# Interface mutations in an antibody Fv against a Burkholderiales protein-tyrosine-phosphatase

The starting design was an antibody Fv that sat across several loops of a Burkholderiales protein-tyrosine-phosphatase. All structures and binding changes described here were computational predictions rather than experimental observations. Numbering is sequential along each chain.

Target: MTSILTLCLGNICRSPLAQVVLARQLLGHSVSSAGLSAMVGYGADPLSIEVAQAHGLDLRGHRAQQVTLPLCQQADLILVMEETQRPWLEQRFPIVRGKVFRIGHYGGFDVEDPYGKSFEEFERAYAAIVQGAADWVERIHKL

Starting design: VH: QVQLVQSGAEVKKPGASVKVSCKAFGYTFDDHLLHWVRQAPGQGLEWVGWILPDDGETNYAQKFQGRVTMTRDTSISTAYMELSRLRSDDTAVYYCARLGSTAGRSTIWGQGTMVTVSS VL: DIQMTQSPSSVSASVGDRVTIACRASESVYRFFNWYQQRPGKAPQLLIYAASNLASGVPSRFSGSGSGTDFTLTINSLQPEDFATYYCQQLGGGTQTFGGGTKLEIK

Predicted starting complex, target first:
Amino acid sequence: MTSILTLCLGNICRSPLAQVVLARQLLGHSVSSAGLSAMVGYGADPLSIEVAQAHGLDLRGHRAQQVTLPLCQQADLILVMEETQRPWLEQRFPIVRGKVFRIGHYGGFDVEDPYGKSFEEFERAYAAIVQGAADWVERIHKL
Amino acid sequence: QVQLVQSGAEVKKPGASVKVSCKAFGYTFDDHLLHWVRQAPGQGLEWVGWILPDDGETNYAQKFQGRVTMTRDTSISTAYMELSRLRSDDTAVYYCARLGSTAGRSTIWGQGTMVTVSS
Amino acid sequence: DIQMTQSPSSVSASVGDRVTIACRASESVYRFFNWYQQRPGKAPQLLIYAASNLASGVPSRFSGSGSGTDFTLTINSLQPEDFATYYCQQLGGGTQTFGGGTKLEIK
């Protein structure tokens, strides 16, 4: 069993999508999400809910939470959306060094922030998340 | 349509408490943060806090910690803000509001409740 | 709590003028940042969300820009209905704060 924490900035657009994509493929594992500077208490962005729903995923129960030391300590693996988010987290919580990776690590890509943008940008973020998640699921199953 | 309707004006003495109500219409009350924001006469907006009606979770501005209590009754889609140990500088219009991320494209504000604190 | 410094505190301008209002956050709020308009005797109304997106029904003469700590609201070709008070707001980091306001007055 692996405990995975997905992180983005606000915890309303990208990391909730990553959470539900990974959770569907990693039965028997724990997947949670949080934000580096979260819109605490807010639900997922309506366009994230829409793109998730189009792919059989339900984000309507999501509530944004701020990343905390306990959340970081509980996680075996922490997946960020953009490379610049890794040092931001490591500087704040040095204990996470060695377990923080970009979700696009194996493909060498960032998942760009669709917040405030068109549905097309949310679809692009979803597709990138799915690709990154698939790469990680493959590696997690080898453990 | 979608609206927030607040209780009427209050006149209070220093040291008393006030409880303002805010009834929601036209949307699923449980699913959205409800904010409280105040505005003293001739002054700017000041965020007091929010409540999530679903589970009653609250988040208060540091200035109001220990003096404000936000509650709700989901059966009547109504939120409450109680402010205790009132002082003259608590005189303000108190708004309830649904702010932020229902597409991030509009907000809903109550009509405001004037609370006057005077000896 | 994140401090929001809004300037100027007031501006006198004429119909047709261009006005720029600034807001600075004490720490980065990324694009979790809104602008509000408040007409006298009325509740505030959302103008701009996510730093730069127009809210529903807001005319295109309004625009917002910025990310991180420095944000601006620009009003092109002022109309009579634009004379109001404007507030910035940050939504990051768990608590929320408003700027001190900018009163836009007719010259």

Heavy-chain L33 and W50 covered the target's V40–Y42 segment, while heavy-chain H35 and light-chain Q96 hydrogen-bonded to its Y42. Heavy-chain D31 and L52 met target R63. Light-chain F32 lay against target L9, G10, M39 and Y115.

## 1. Heavy-chain L33→G

Heavy-chain L33→G scored below the starting design. The leucine had rested on target G41 and Y42, and removing its side chain probably sacrificed that packing, although the new complex could not be modelled reliably.

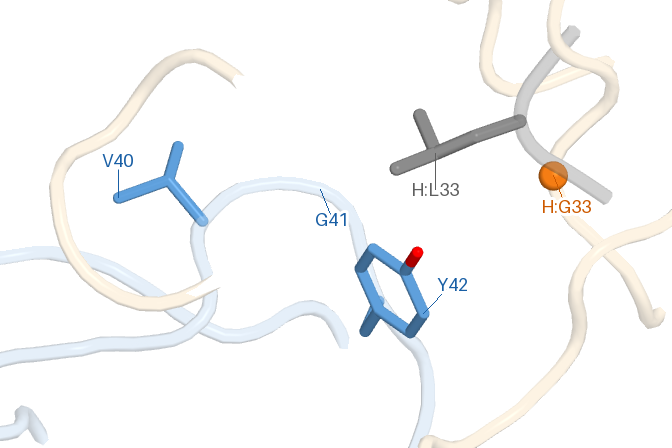
Heavy-chain L33→G near target V40, G41 and Y42, with the old side chain gray, the new one orange and target residues blue. Dashes in these pictures mark polar contacts in a single prediction; the discussion ignores those that don't recur across predictions.

## 2. Heavy-chain H35→N + light-chain Y30→R

Heavy-chain H35→N + light-chain Y30→R was expected to reduce affinity. The replaced rings had hydrogen-bonded to target Y42 and D113, respectively. Without a dependable pose, the fate of those bonds was unknown.

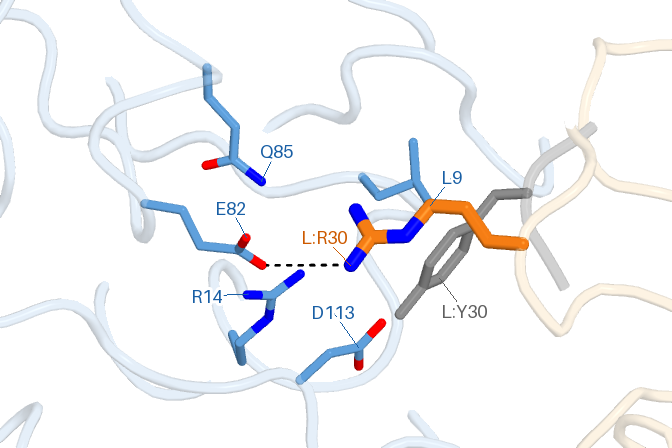
Light-chain Y30→R near target L9, R14 and D113.

## 3. Heavy-chain G100→V + light-chain Y30→M

The design with heavy-chain G100→V + light-chain Y30→M ranked lower, and its placement was uncertain. Valine added bulk where glycine had grazed target Y42, and methionine lacked tyrosine's hydroxyl for bonding to target D113. Either could have mattered.

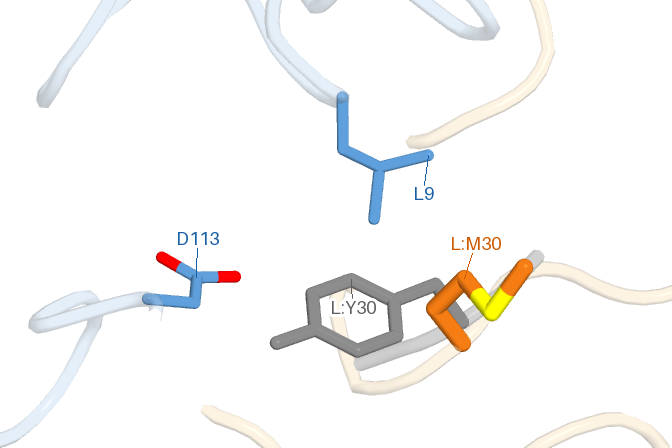
Light-chain Y30→M near target L9 and D113.

## 4. Heavy-chain G100→D + light-chain G94→R

Heavy-chain G100→D + light-chain G94→R was expected to give a weaker binder. The first glycine had brushed target Y42, and the second target A38 and V40. Charged side chains may have suited these largely nonpolar surroundings poorly, but no reliable structure emerged.

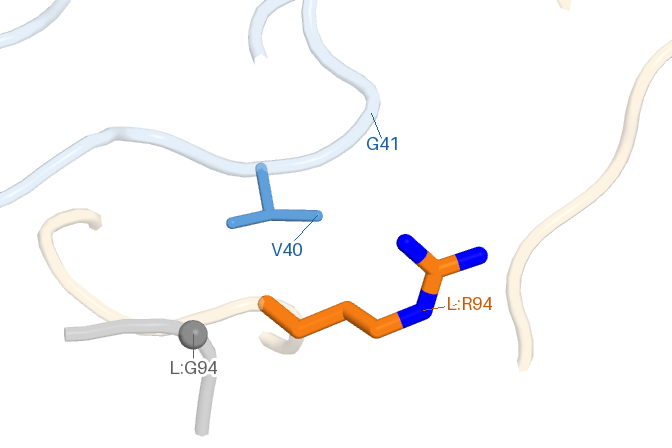
Light-chain G94→R near target V40 and G41.

## 5. Light-chain G94→D

Alone, light-chain G94→D scored below the starting design, with no trustworthy pose. Both charges had now appeared here in lower-ranking designs, suggesting that the spot beside target A38 and V40 favored glycine's small size or flexibility.

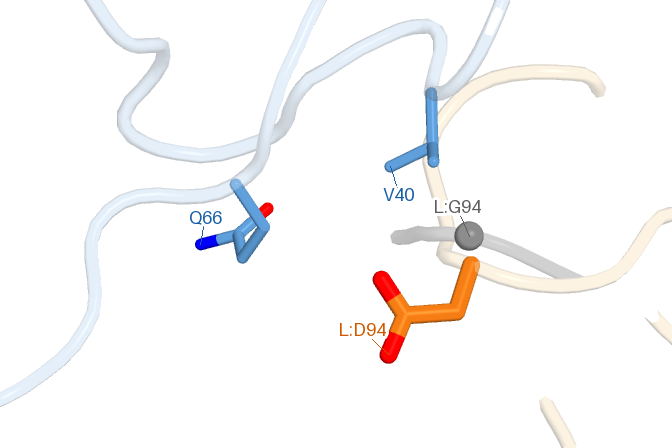
Light-chain G94→D near target V40 and Q66.

## 6. Heavy-chain D31→W + light-chain G92→V

Heavy-chain D31→W + light-chain G92→V ranked far higher and became the working design. Tryptophan kept the backbone hydrogen bond to target R63, and valine, like glycine, only skimmed target S37 and A38, so their own contacts did not explain the gain. Elsewhere, heavy-chain T102 reached target P46, and light-chain Y30 moved its packing and hydrogen bond from target D113 to S37, suggesting an adjusted fit.

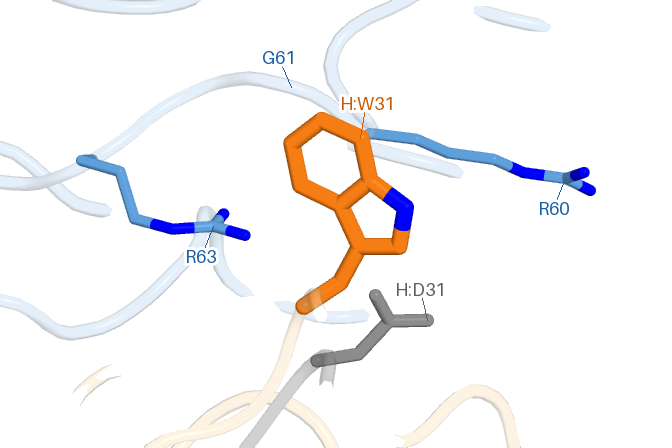
Heavy-chain D31→W near target R60, G61 and R63.

## 7. Heavy-chain L33→Y + R105→Q

Heavy-chain L33→Y + R105→Q scored below the new working design. Tyrosine retained target G41 and Y42 and reached R63, while glutamine gave up a faint contact with target L47. Hydrogen bonds from heavy-chain H35 to target Y42 and light-chain G93 to target V40 disappeared, perhaps because the larger ring displaced that loop.

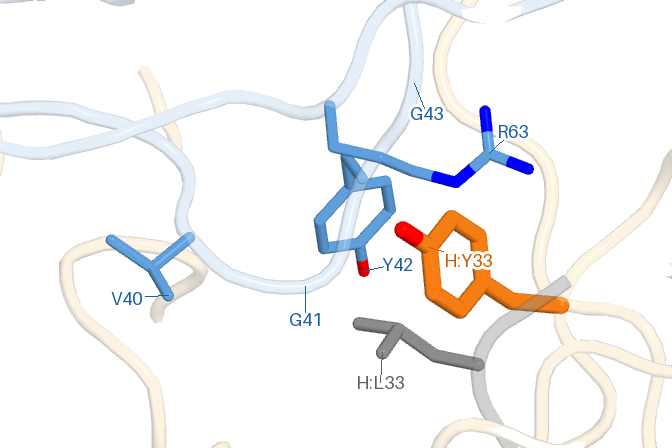
Heavy-chain L33→Y near target G41, Y42 and R63.

## 8. Heavy-chain L52→A

Heavy-chain L52→A was expected to enhance affinity and was carried forward. Alanine still touched target R63, which gained salt bridges with heavy-chain D55 and E57. The shorter side chain plausibly let these opposite charges approach. Heavy-chain T102 also settled against target Y115.

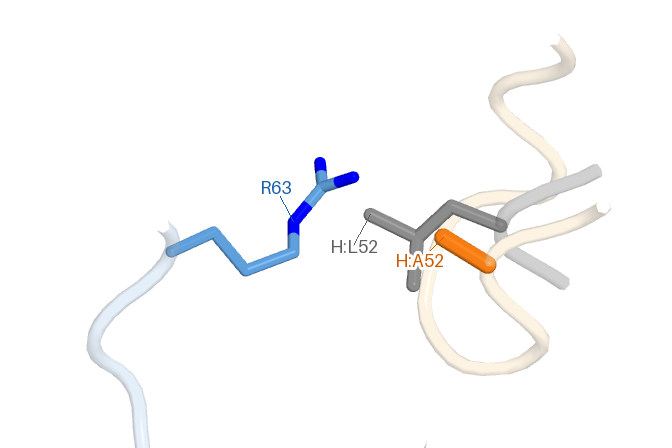
Heavy-chain L52→A beside target R63.

## 9. Light-chain F32→L + L91→I

With light-chain F32→L + L91→I, the design was expected to be a much weaker binder and could not be placed confidently. Phenylalanine had spanned target L9, G10, M39 and Y115, with the leucine also against M39. Losing the broad aromatic face, shifting the aliphatic branch, or both probably disrupted this hydrophobic cluster.

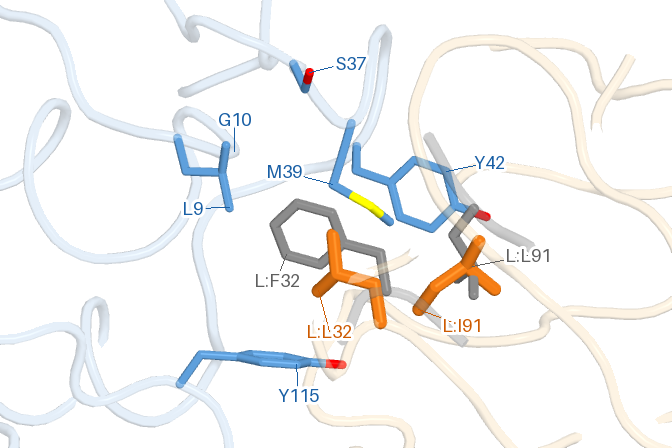
Light-chain F32→L + L91→I near target L9, G10, M39 and Y115.

## 10. Heavy-chain L33→T + W50→I

Heavy-chain L33→T + W50→I ranked lower. Threonine hydrogen-bonded to the target's G41 backbone but lost leucine's packing against Y42. Isoleucine only grazed target V40, whereas tryptophan had covered G41. Heavy-chain H35 also lost its bond to target Y42. The new bond apparently did not offset these losses.

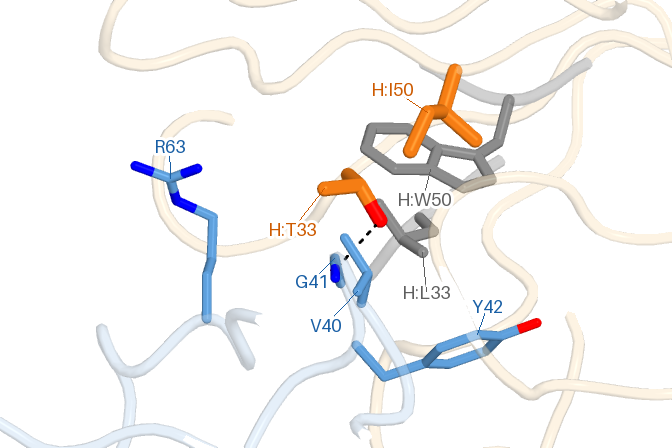
Heavy-chain L33→T + W50→I near target V40, G41 and Y42.

## 11. Heavy-chain A52→D + T102→Y

Heavy-chain A52→D + T102→Y was expected to reduce affinity. Aspartate formed a salt bridge with target R63, but heavy-chain D55 and E57 lost theirs, possibly through competition between neighboring acids. Tyrosine lay against target G43, A44 and I49 instead of Y115, and heavy-chain H35 no longer hydrogen-bonded to target Y42.

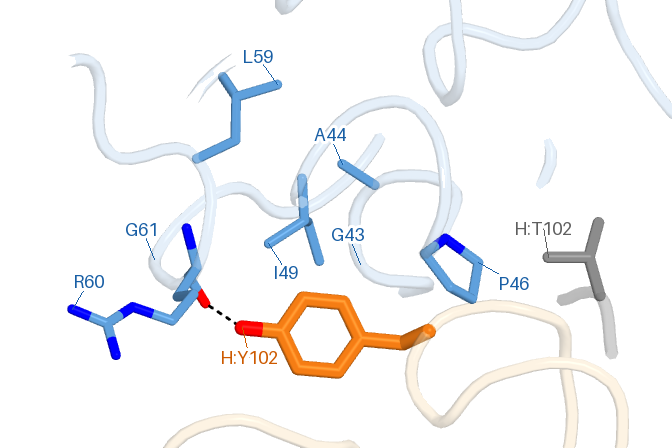
Heavy-chain T102→Y near target G43, A44 and I49, with the old binder superimposed on the new pose.

## 12. Heavy-chain W50→R + D54→E

The heavy-chain W50→R + D54→E design scored below the working design. Aromatic packing against target G41 gave way to a positive charge near target R63, a likely source of repulsion. The lengthened acid merely shifted a glancing contact from target R63 to G61.

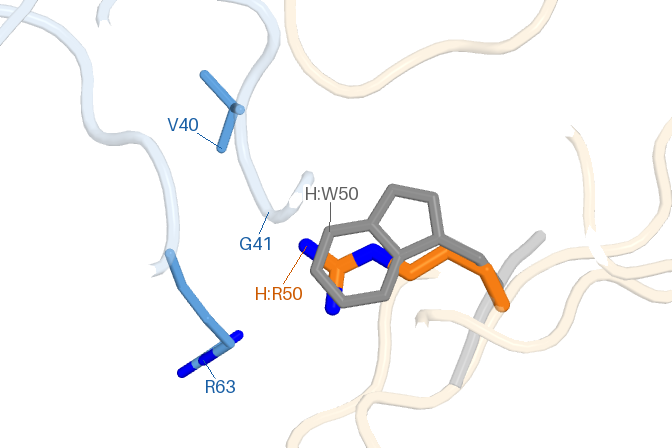
Heavy-chain W50→R near target V40, G41 and R63.

## 13. Light-chain Q96→K

Light-chain Q96→K ranked about level and was not retained. Lysine exchanged glutamine's hydrogen bond to target Y42 for one to the V40 backbone while lying against Y42, apparently an even trade.

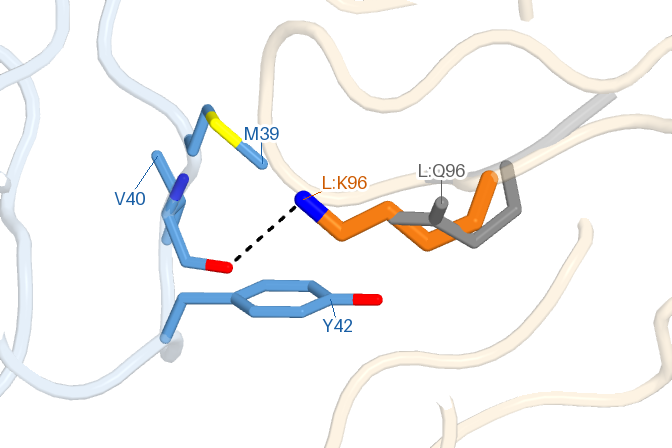
Light-chain Q96→K near target M39, V40 and Y42.

## 14. Heavy-chain W50→Y + D55→Y

Heavy-chain W50→Y + D55→Y ranked far lower. Heavy-chain Y50 hydrogen-bonded to the target's V40 backbone instead of covering G41, and heavy-chain Y55 found no lasting contact. The salt bridges from positions 55 and 57 to target R63 vanished, though their contribution could not be separated from the lost packing or added bulk.

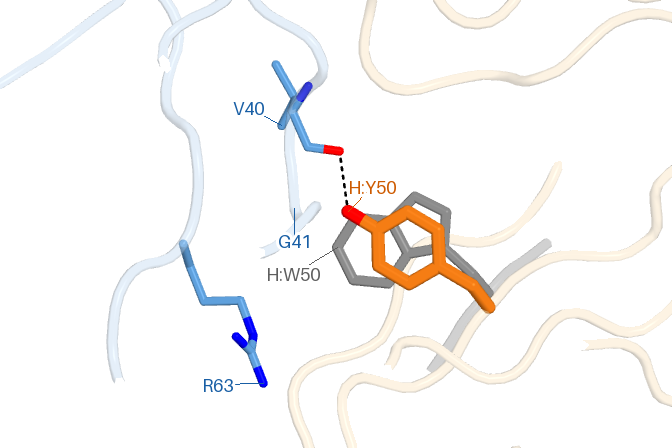
Heavy-chain W50→Y near target V40, G41 and R63.

## 15. Heavy-chain D55→Y + light-chain Q96→F

Heavy-chain D55→Y + light-chain Q96→F was expected to reduce affinity greatly. The tyrosine again lacked a stable partner, and the same salt bridges disappeared. Phenylalanine rested against target Y42, which lost its hydrogen bonds to both the replaced glutamine and heavy-chain H35. The mutation shared with design 14 was a plausible cause but was never tested alone.

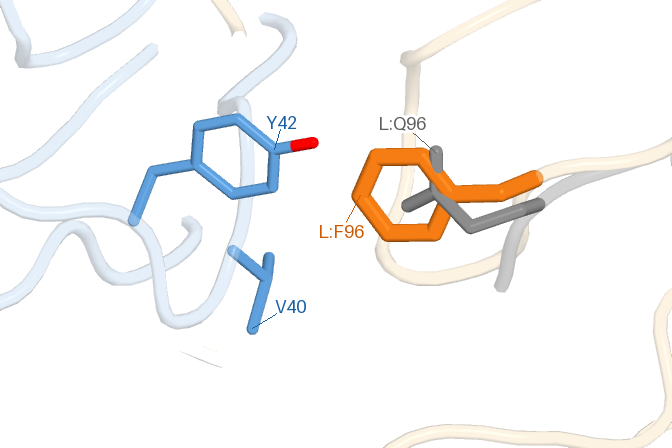
Light-chain Q96→F near target V40 and Y42.

## 16. Heavy-chain L99→I + light-chain Y30→H

Heavy-chain L99→I + light-chain Y30→H scored above the working design and replaced it. Isoleucine preserved the backbone hydrogen bond to target Y42. Histidine, a smaller polar ring, kept tyrosine's packing against target L9 and S37 and its bond to S37, but no longer reached W88. These similar contacts left the improvement unexplained.

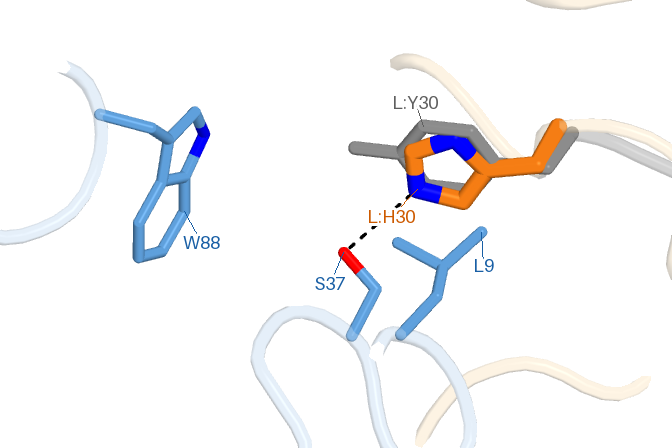
Light-chain Y30→H near target L9, S37 and W88.

## 17. Heavy-chain D55→N + E57→D

Heavy-chain D55→N + E57→D left predicted affinity about unchanged and was not adopted. Neutralizing one acid and shortening the other removed their salt bridges to target R63. Those bridges thus seemed dispensable here, and their loss alone was unlikely to explain designs 14 and 15.

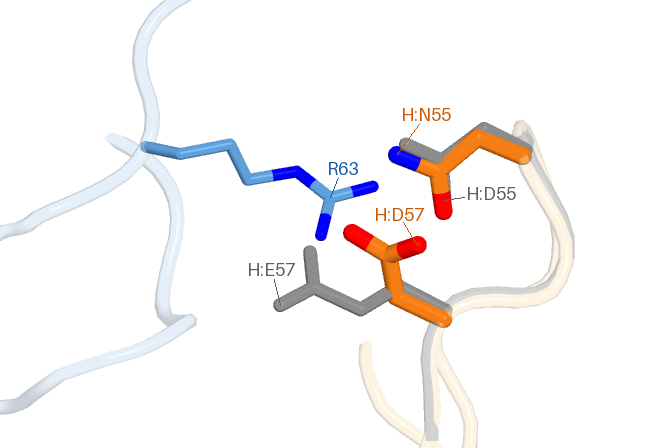
Heavy-chain D55→N + E57→D beside target R63.

## The final design and the target's preferences

Design 16 was best overall and ranked far higher than the start, with a confidently modelled interface. It carried heavy-chain D31→W + L52→A + L99→I and light-chain Y30→H + G92→V.

Final design: VH: QVQLVQSGAEVKKPGASVKVSCKAFGYTFDWHLLHWVRQAPGQGLEWVGWIAPDDGETNYAQKFQGRVTMTRDTSISTAYMELSRLRSDDTAVYYCARIGSTAGRSTIWGQGTMVTVSS VL: DIQMTQSPSSVSASVGDRVTIACRASESVHRFFNWYQQRPGKAPQLLIYAASNLASGVPSRFSGSGSGTDFTLTINSLQPEDFATYYCQQLVGGTQTFGGGTKLEIK

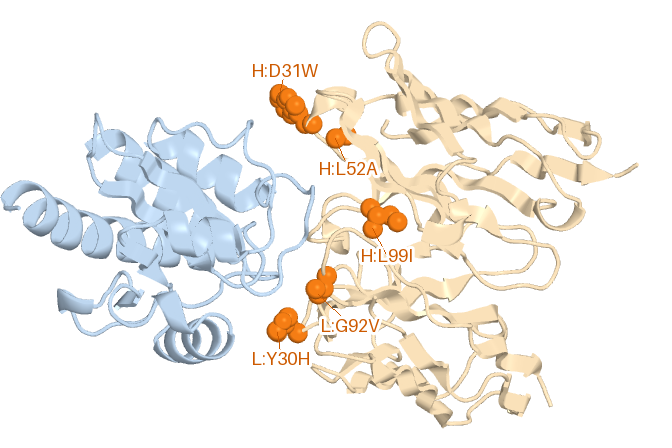
The final complex, with the target pale blue, the binder pale orange and side chains differing from the start as orange spheres.

The predictions favored hydrophobic cover for the target's M39–Y42 segment and Y115: aromatic rings at light-chain 32 and heavy-chain 50, and leucines at light-chain 91 and heavy-chain 33. They also favored hydrogen-bonding side chains near target Y42, at heavy-chain 35 and light-chain 96, and a polar ring at light-chain 30. Near target R63, alanine at heavy-chain 52 gave the only gain traced to a single mutation, while the nearby acids tolerated conservative replacement. Heavy-chain W31 and I99 and light-chain H30 and V92 were favored only as members of pairs.

The predictions disfavored glycine at heavy-chain 33 and aspartate at light-chain 94. Paired mutations also argued against enlarging heavy-chain G100, placing tyrosine at heavy-chain 55, shrinking the central aromatic residues, or bringing positive charge close to target R63.